The target is a DUF5615 domain-containing protein from Planctomycetota: MLDSPDLESLFVRLYLDRHIMTRLEVDLRGRGFDVLRTEEAGNDTAPDEEQLAFSTAANRAILTFNTRDFATLHEQWLAASRPHAGVIVSRQLSSREYGTLLHRMLRLLNHFSADDMANNLVHLEQFK

The starting antibody Fv, with its heavy and light chains each numbered sequentially: VH: QVQLQQPGAELVQPGTSVRLSCKASGYTFTDFLIHWVKQRPGQGLEWIGEIIPQDGITNYNEKFKTKATLTVDKSSSTAYMQLSSLTSEDSAVYYCTRVGSGGIAFAYWGQGTLVTVSA VL: DIQMTQSPASLSASVGETVTITCRASGNIDKTVAWYQQKQGKSPQLLVYNANKLLDGVPSRFSGSESGTQYSLKINSLQPEDFGSYYCQHYDPLPYTFGSGTKLELK

Structure prediction before any mutation:
């Protein structure tokens, strides 16, 4: 029963935007986290609002380097009383910074529940 | 049901190498990392390292970086750990282990392989 | 590297007593703590993850808690099957480390 929890209320499920390194998906999935890449969903050419709509319908928080556009979407959706499953933004990180990206994501995933992420925008830099 | 199957014992001579196996079943092998843990009698547990089965990328505890080599065979869903230049300090039980879904810590353990390095 | 300082190293108790085992982390690990039970000759078995979440099927007399960098495993009303060794472990950041263990023995 270790693999049959009530995941929607306990753990953040992730949707990775098209600029996120594929290594992150492999690492996080291998550590037991539920991760979907936009390419796996067939969404990699969809505009940002459609990405947020997809991740929300899938009950997944979206991880993106596109802070400006997703911060704008977040504010627009809240102003319209339109819920989402969470937005995680980060500045663009280089391949040399992959260890930092992984570390911050692990701290977020171990700190926030899916309920904590709902309707929130979180800056990954707050996890040091 | 997730299972990690390990042989029960290996008796080896000092200065040689041994390759320990961990056969996974009950899940998609490439979806989860395999970790290895050492336990000497009367001593605690030590994390040796981890391997990503999909691409073979490893991370090692620095203490074990020159002692252990982790590999996988995806076609047989088997992880391996080779221990080199064996000494009496390497006599221990060695476990393979896997996390649970949703980031649950080490939820699945092999039965362990007792390695005895005899003079 | 984060070190987990576990205490006590051994503990004698009677059936029906309540015991507490502690681990102190040398740095901020933000609830990435697990507790394991290991009976003689067996593999470790996960009891608690994320500091205070009980694995499905583990008796409710077990509980985990956190205060700052100190993490505790409490066992209420000890049963005969609870005697054995207990280990804490952190799993973020790398490398993962375990506490030195607590041997819980029948008094």
């Amino acid at each position: 029963m270790l693999d049959s929890p009530d995941l929607e209320s306990l753990f953040v499920r992730l949707y990775l935007d098209r600029h996120i390194m594929t290594r992150l998906e492999v690492d996080l999935r291998g550590r037991g986290f539920d991760v979907l890449r936009t390419e796996e969903a067939g969404n990699d050419t969809a505009p940002d609002e459609e990405q947020l709509a997809f991740s929300t319908a899938a009950n997944r928080a979206i991880l993106t380097f596109n802070t400006r556009d997703f911060a704008t979407l977040h504010e627009q959706w809240l102003a319209a009383s339109r819920p989402h499953a969470g937005v995680i933004v980060s500045r663009q990180l280089s391949s040399r910074e992959y260890g930092t990206l992984l570390h911050r994501m692990l701290r977020l995933l171990n700190h926030f529940s899916a309920d904590d992420m709902a309707n929130n925008l979180v800056h990954l830099e707050q996890f040091k | 049901q997730v299972q990690l199957q390990q042989p029960g014992a290996e008796l080896v001579q000092p200065g040689t190498s041994v390759r320990l196996s961990c056969k996974a079943s009950g899940y998609t092998f490439t979806d989860f990392l395999i970790h290895w843990v050492k336990q000497r009698p009367g001593q605690g547990l030590e994390w040796i390292g981890e391997i990503i089965p999909q691409d073979g990328i490893t991370n090692y505890n620095e203490k074990f970086k020159t002692k252990a080599t982790l590999t996988v065979d995806k076609s047989s869903s088997t992880a391996y750990m080779q221990l080199s230049s064996l000494t009496s300090e390497d006599s221990a039980v060695y476990y393979c282990t896997r996390v649970g879904s949703g980031g649950i810590a080490f939820a699945y353990w092999g039965q362990g392989t007792l390695v005895t390095v005899s003079a | 590297d984060i070190q987990m300082t576990q205490s006590p190293a051994s503990l004698s108790a009677s059936v029906g007593e309540t015991v507490t085992i502690t681990c102190r982390a040398s740095g901020n690990i933000d609830k990435t703590v697990a507790w394991y039970q290991q009976k003689q000759g067996k593999s470790p078995q996960l009891l608690v993850y994320n500091a205070n979440k009980l694995l499905d099927g583990v008796p409710s007399r077990f509980s985990g808690s956190e205060s700052g960098t100190q993490y505790s495993l409490k066992i209420n009303s000890l049963q005969p099957e609870d005697f054995g060794s207990y280990y804490c472990q952190h799993y973020d950041p790398l490398p993962y480390t375990f506490g030195s263990g607590t041997k819980l023995e029948l008094k």

Every structure and binding outcome here is a computed prediction, not a measurement.

Would a variant with heavy phenylalanine 32 to tyrosine, heavy valine 99 to leucine and light tyrosine 96 to tryptophan hurt the binder's grip? Yes, predicted binding weakens greatly. In the starting design, heavy Phe32 rests on target Gly32, while heavy Val99 lies against target Arg31 and light Tyr96 hydrogen bonds to that arginine. The variant cannot be placed reliably on the target. Three larger side chains may crowd this patch, though none can be blamed individually.

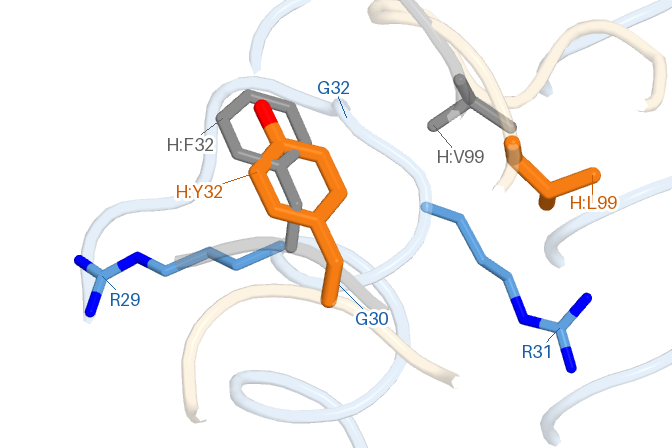
Heavy phenylalanine 32 to tyrosine and valine 99 to leucine near target Arg31 and Gly32, with old side chains gray, new ones orange and target residues blue. The close-ups each come from a single predicted structure, whose polar contacts are dashed; the discussion ignores those that don't recur across predictions.

Do heavy aspartate 31 to tyrosine and light proline 93 to isoleucine leave affinity where it is? No, predicted affinity increases. The old residues only graze the target. Heavy Tyr31 now leans on target Arg29 and makes a backbone hydrogen bond with target Gly30, while light Ile93 meets target His103. Light Asp30 also settles against target Arg107. Either swap could help by covering more surface, and both carry forward into the parent sequence, the best design so far.

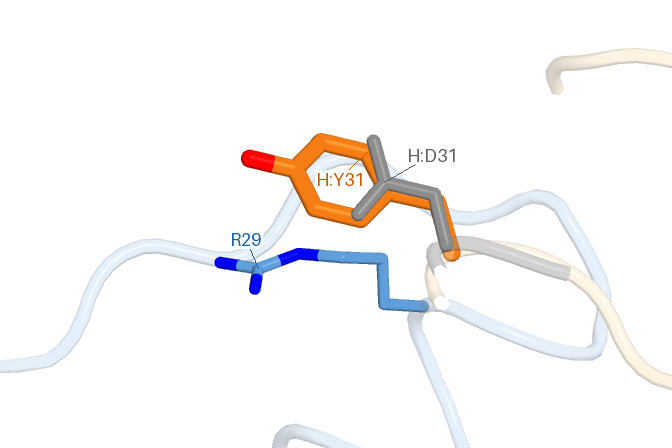
Heavy aspartate 31 to tyrosine beside target Arg29.

Can you tell me whether heavy leucine 33 to glutamate gains or loses affinity? It is predicted to lose a great deal. Heavy Leu33 covers target Gly30 and Arg31 and forms a backbone hydrogen bond with the glycine. With glutamate, no convincing complex emerges. An acid might seem a good partner for the arginine, but target Asp27 is also close, so repulsion and the cost of burying a charge may dominate.

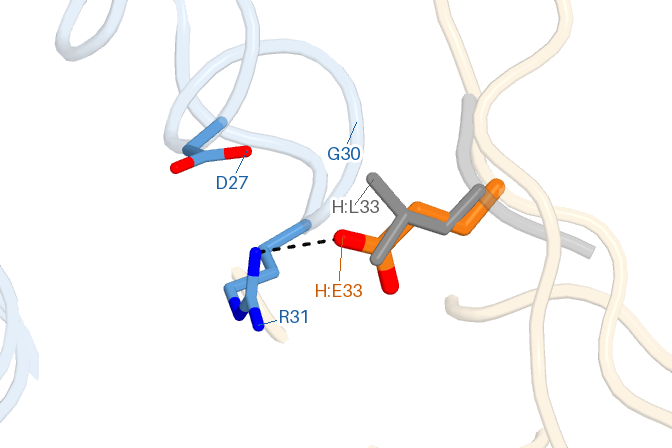
Heavy leucine 33 to glutamate with target Asp27, Gly30 and Arg31.

Would heavy glutamate 50 to leucine make the binder better? Probably not; it looks far worse in the prediction. Heavy Glu50 forms a salt bridge with target Arg31, and the leucine variant has no dependable binding position. A hydrocarbon side chain cannot balance the arginine's charge, which likely makes that charge costly to enclose.

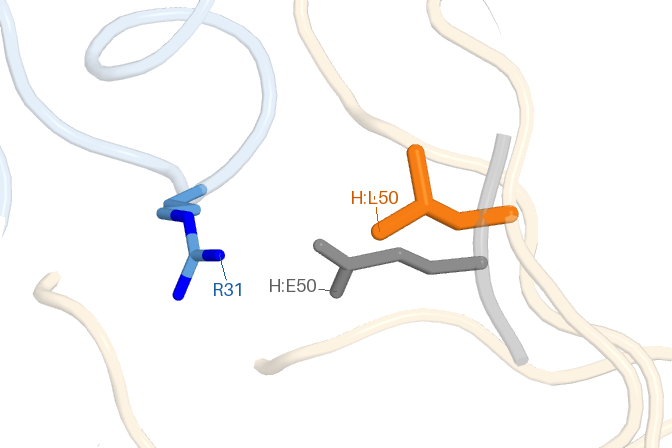
Heavy glutamate 50 to leucine beside target Arg31.

Up, down, or flat: predicted binding after heavy glycine 100 to serine, light isoleucine 29 to leucine and light aspartate 56 to asparagine? Sharply down. Heavy Gly100 only brushes target Arg31 and Gly32, as light Ile29 does target Arg107 and light Asp56 does target Met1. Such faint contacts do not explain why the variant's placement becomes uncertain. The heavy loop may need glycine's flexibility, but that swap is not tested alone.

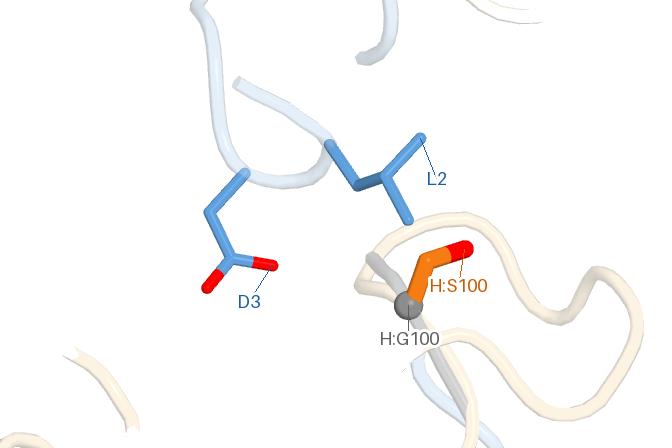
Heavy glycine 100 to serine with target Leu2 and Asp3.

Is heavy leucine 33 to tyrosine expected to increase affinity? Yes, a large increase is expected. Heavy Tyr33 keeps the backbone bond to target Gly30, still covers that glycine and target Arg31, and adds a hydrogen bond to target Asp27. The ring seems to do leucine's packing job while carrying a hydroxyl out to the acid. This variant becomes the parent sequence.

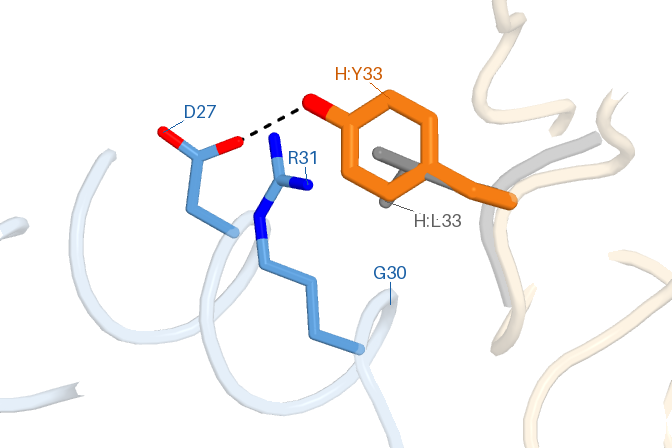
Heavy leucine 33 to tyrosine with target Asp27, Gly30 and Arg31.

Would heavy tyrosine 33 to glutamine hurt the binder's grip? Yes, modelled binding is much weaker. Glutamine retains the contacts with target Gly30 and Arg31 but misses target Asp27, and light Tyr96 loses its hydrogen bond to target Arg31. Polarity alone is apparently insufficient here: tyrosine's reach and rigid ring probably matter too.

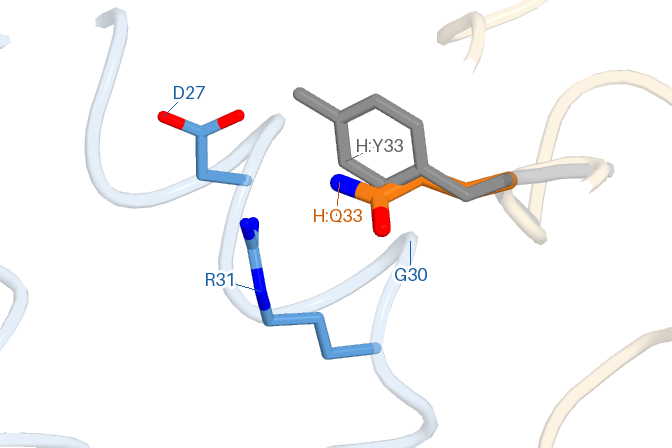
Heavy tyrosine 33 to glutamine with target Asp27, Gly30 and Arg31.

Does light isoleucine 29 to valine leave affinity intact? Yes, predicted affinity is about the same. Both side chains make only glancing contact with target Arg107, so removing one carbon probably takes little from the interface. The parent sequence keeps its isoleucine.

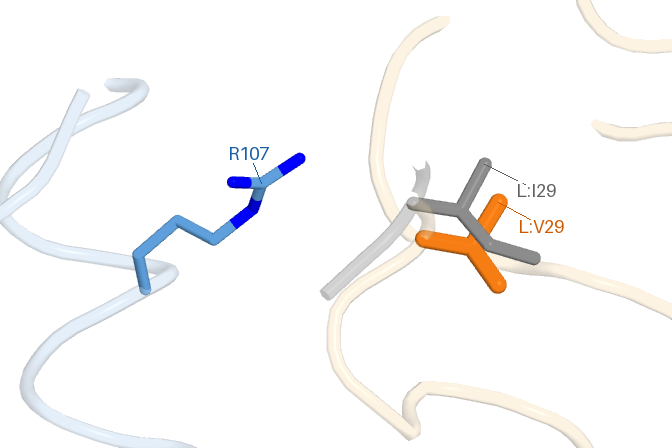
Light isoleucine 29 to valine near target Arg107.

Does the heavy glutamate 50 to threonine variant gain or lose affinity? It loses predicted affinity. Short, neutral threonine gives up the salt bridge to target Arg31 and finds no lasting contact. Heavy Gln54 also leaves target Val26, and light Asn28 loses its backbone hydrogen bond to target Arg107. With both a polar and a nonpolar replacement faring worse, the negative charge looks important.

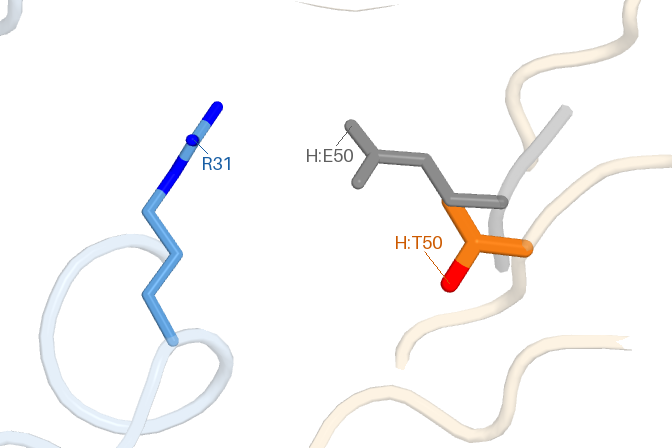
Heavy glutamate 50 to threonine beside target Arg31.

Would heavy serine 101 to asparagine make the binder better? Probably not; computed binding looks unchanged. Heavy Ser101 sits against target Asp3 and hydrogen bonds to it through both backbone and side chain, whereas asparagine merely skims target Phe11 and Gly32. Those bonds seem to be worth little, perhaps because water serves the target's N-terminal loop equally well. The parent sequence stands.

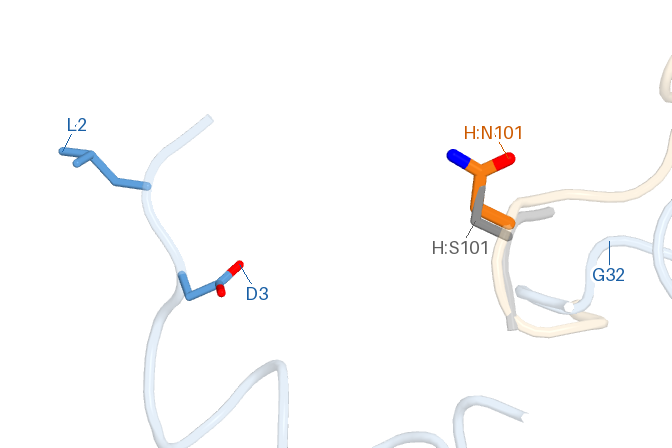
Heavy serine 101 to asparagine with target Leu2, Asp3 and Gly32.

Up, down, or flat: modelled binding after heavy tyrosine 33 to leucine, glutamine 54 to glycine and glycine 103 to arginine? Far down, and the bound arrangement becomes unreliable. The swaps remove the hydroxyl that reaches target Asp27 and the side chain that meets target Val26. They also put a bulky positive residue where glycine lightly touches target Arg31, Gly32, Phe33 and Asn110. Losing tyrosine probably contributes, given its earlier effect alone, but the other two swaps cannot be weighed separately.

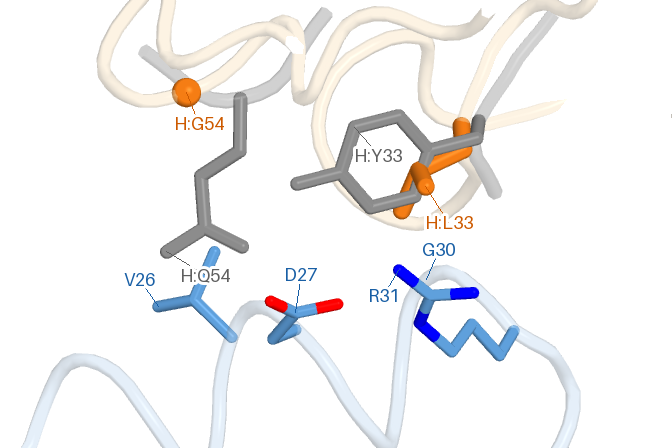
Heavy tyrosine 33 to leucine and glutamine 54 to glycine with target Val26, Asp27, Gly30 and Arg31.

Are heavy glutamine 54 to leucine, serine 101 to asparagine and alanine 105 to glycine expected to increase affinity? Yes, an increase is expected. Heavy Leu54 takes over the contact with target Val26, plausibly a better match of two nonpolar side chains. Heavy Asn101 again gives up the bonds to target Asp3, and heavy position 105 has no persistent contact before or after. Since asparagine alone is neutral, the gain may come from either other swap or from the combination. All three enter the parent sequence.

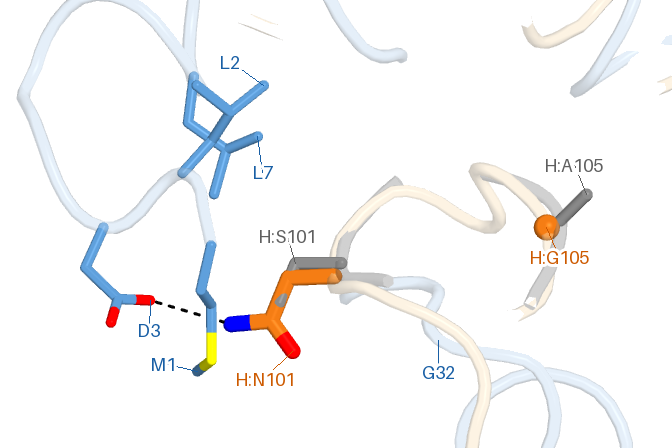
Heavy serine 101 to asparagine and alanine 105 to glycine with target Met1, Leu2, Asp3, Leu7 and Gly32.

Would heavy tyrosine 31 to aspartate, tyrosine 33 to leucine and asparagine 101 to serine hurt the grip? Yes, predicted binding falls steeply. Heavy Asp31 keeps the contacts with target Arg29 and Gly30, and heavy position 101 stays peripheral. Heavy Tyr33, however, now hydrogen bonds to both target Arg23 and Asp27, and leucine loses these along with the packing against target Arg31. That is the likeliest cause. Elsewhere, light Asp92 loses its hydrogen bond to target His103, while heavy Tyr108 picks up target Leu2.

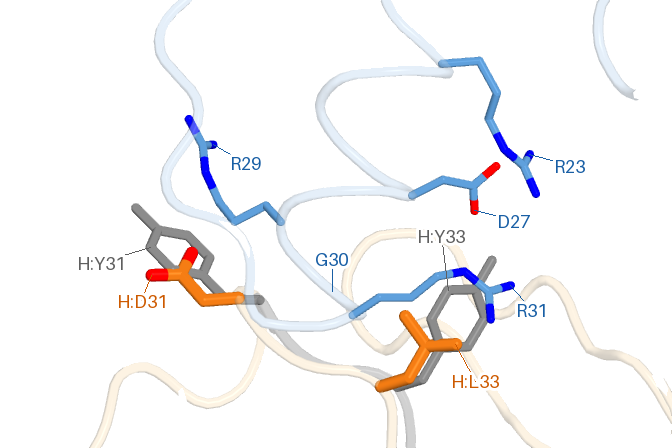
Heavy tyrosine 33 to leucine and tyrosine 31 to aspartate with target Arg23, Asp27, Arg29, Gly30 and Arg31.

Does light tyrosine 49 to phenylalanine leave affinity intact? Yes, computed affinity holds steady. Either ring at this framework position rests against target Phe11, suggesting that the aromatic surface does the work and the hydroxyl is dispensable. Tyrosine stays in the parent sequence.

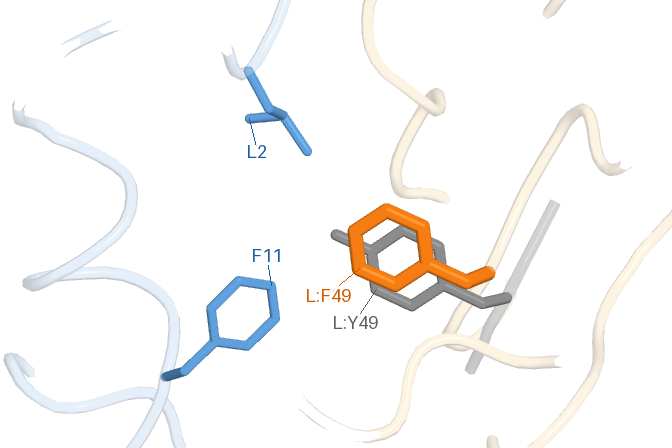
Light tyrosine 49 to phenylalanine with target Leu2 and Phe11.

Can you tell me whether a variant with heavy glycine 100 to arginine and light aspartate 92 to glutamate gains or loses affinity? It is predicted to lose affinity. Heavy Arg100 reaches target Phe11, and heavy Gly103 gains a backbone bond with target Gly32. Light Glu92 keeps the salt bridge to target Arg107 but loses aspartate's hydrogen bond and packing with target His103, while light Asn28 and Asp30 let go of that arginine. The longer acid may upset this network, or the heavy loop may again miss its glycine.

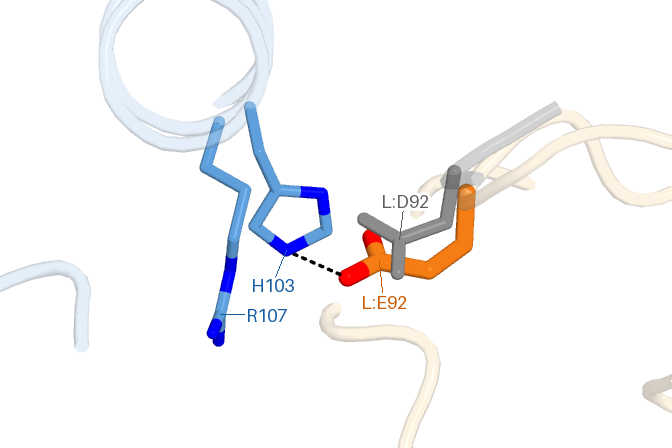
Light aspartate 92 to glutamate with target His103 and Arg107.

Would light asparagine 28 to aspartate, aspartate 30 to glutamate and isoleucine 93 to asparagine make the binder better? Probably not; predicted binding looks much the same. Both new acids add salt bridges to target Arg107, light Asp28 adds another to target Lys128, and light Glu30 makes a backbone hydrogen bond to target His111. Meanwhile, target His103 loses its packing with light position 93 and its hydrogen bond with light Asp92. Gains and losses may cancel, or the new bridges may be too exposed to add much. The swaps are not kept.

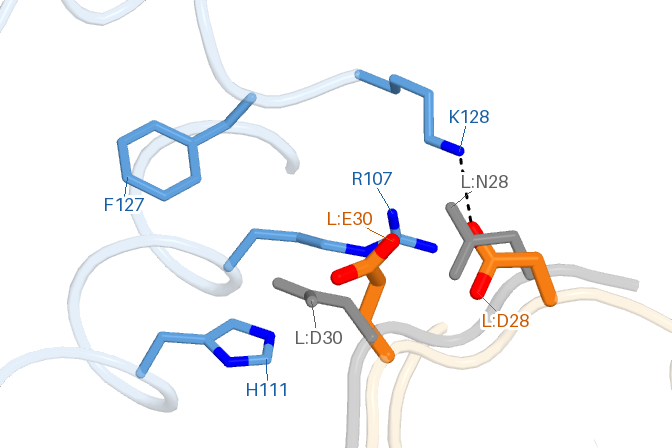
Light aspartate 30 to glutamate and asparagine 28 to aspartate with target Arg107, His111, Phe127 and Lys128.

Up, down, or flat: computed binding after heavy tyrosine 31 to glycine and isoleucine 104 to glycine? Down. Heavy Gly31 keeps the backbone bond with target Gly30 but cannot cover target Arg29, and heavy Gly104 loses isoleucine's contact with target Phe11. New hydrogen bonds, from heavy Gly103 to target Gly32 and from light Asp30 to target His111, apparently do not compensate. Lost packing or looser loops at either site could account for the drop.

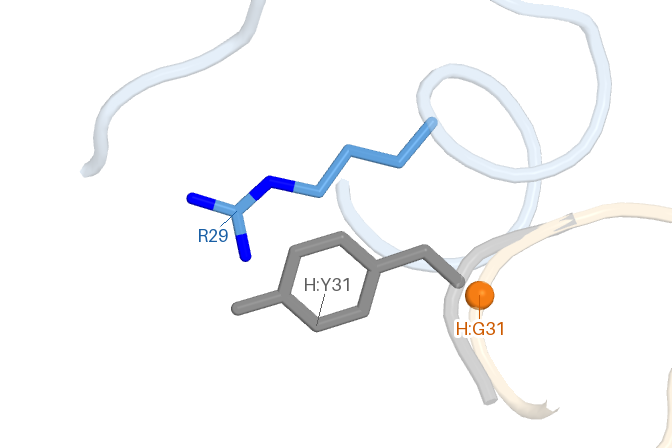
Heavy tyrosine 31 to glycine beside target Arg29.

The best design overall carries heavy Tyr31, Tyr33, Leu54, Asn101 and Gly105 with light Ile93. Its interface is confidently modelled, and it is predicted to bind far better than the start.

Its sequence is: VH: QVQLQQPGAELVQPGTSVRLSCKASGYTFTYFYIHWVKQRPGQGLEWIGEIIPLDGITNYNEKFKTKATLTVDKSSSTAYMQLSSLTSEDSAVYYCTRVGNGGIGFAYWGQGTLVTVSA VL: DIQMTQSPASLSASVGETVTITCRASGNIDKTVAWYQQKQGKSPQLLVYNANKLLDGVPSRFSGSESGTQYSLKINSLQPEDFGSYYCQHYDILPYTFGSGTKLELK

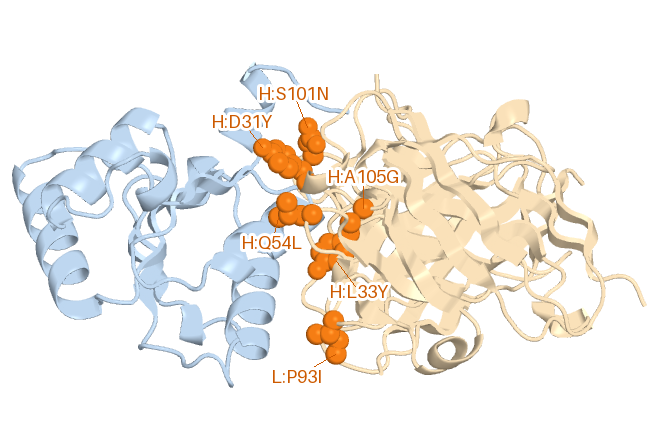
The whole final complex, with the target pale blue, the binder pale orange and the side chains that differ from the start as orange spheres.

So what does this target want from a binder? Along its stretch from Arg23 to Gly32, the predictions most clearly favor tyrosine at heavy 33, covering target Gly30 and Arg31 while hydrogen bonding to target Arg23 and Asp27. They also favor glutamate at heavy 50 to pair with target Arg31, supported by heavy Val99 and light Tyr96. Heavy Phe32 and the backbone of heavy Gly102 hold target Gly32. An aromatic ring at heavy 31 against target Arg29 and a nonpolar side chain at heavy 54 against target Val26 look useful, though both are supported only by combined swaps.

At the target's His103 and Arg107, the predictions lean toward aspartate at light 92, which engages both, with light Ile93 as one workable neighbor. Target Phe11 is met by heavy Ile104 and accepts either tyrosine or phenylalanine at light 49.

The predictions argue against leucine, glutamine or glutamate at heavy 33 and against removing the charge at heavy 50. More tentatively, they disfavor enlarging heavy 32, heavy 99 and light 96 together, replacing heavy Gly100 or Gly103, and trimming packing side chains to glycine. Extra salt bridges and hydrogen bonds at the edges do not by themselves promise stronger predicted binding.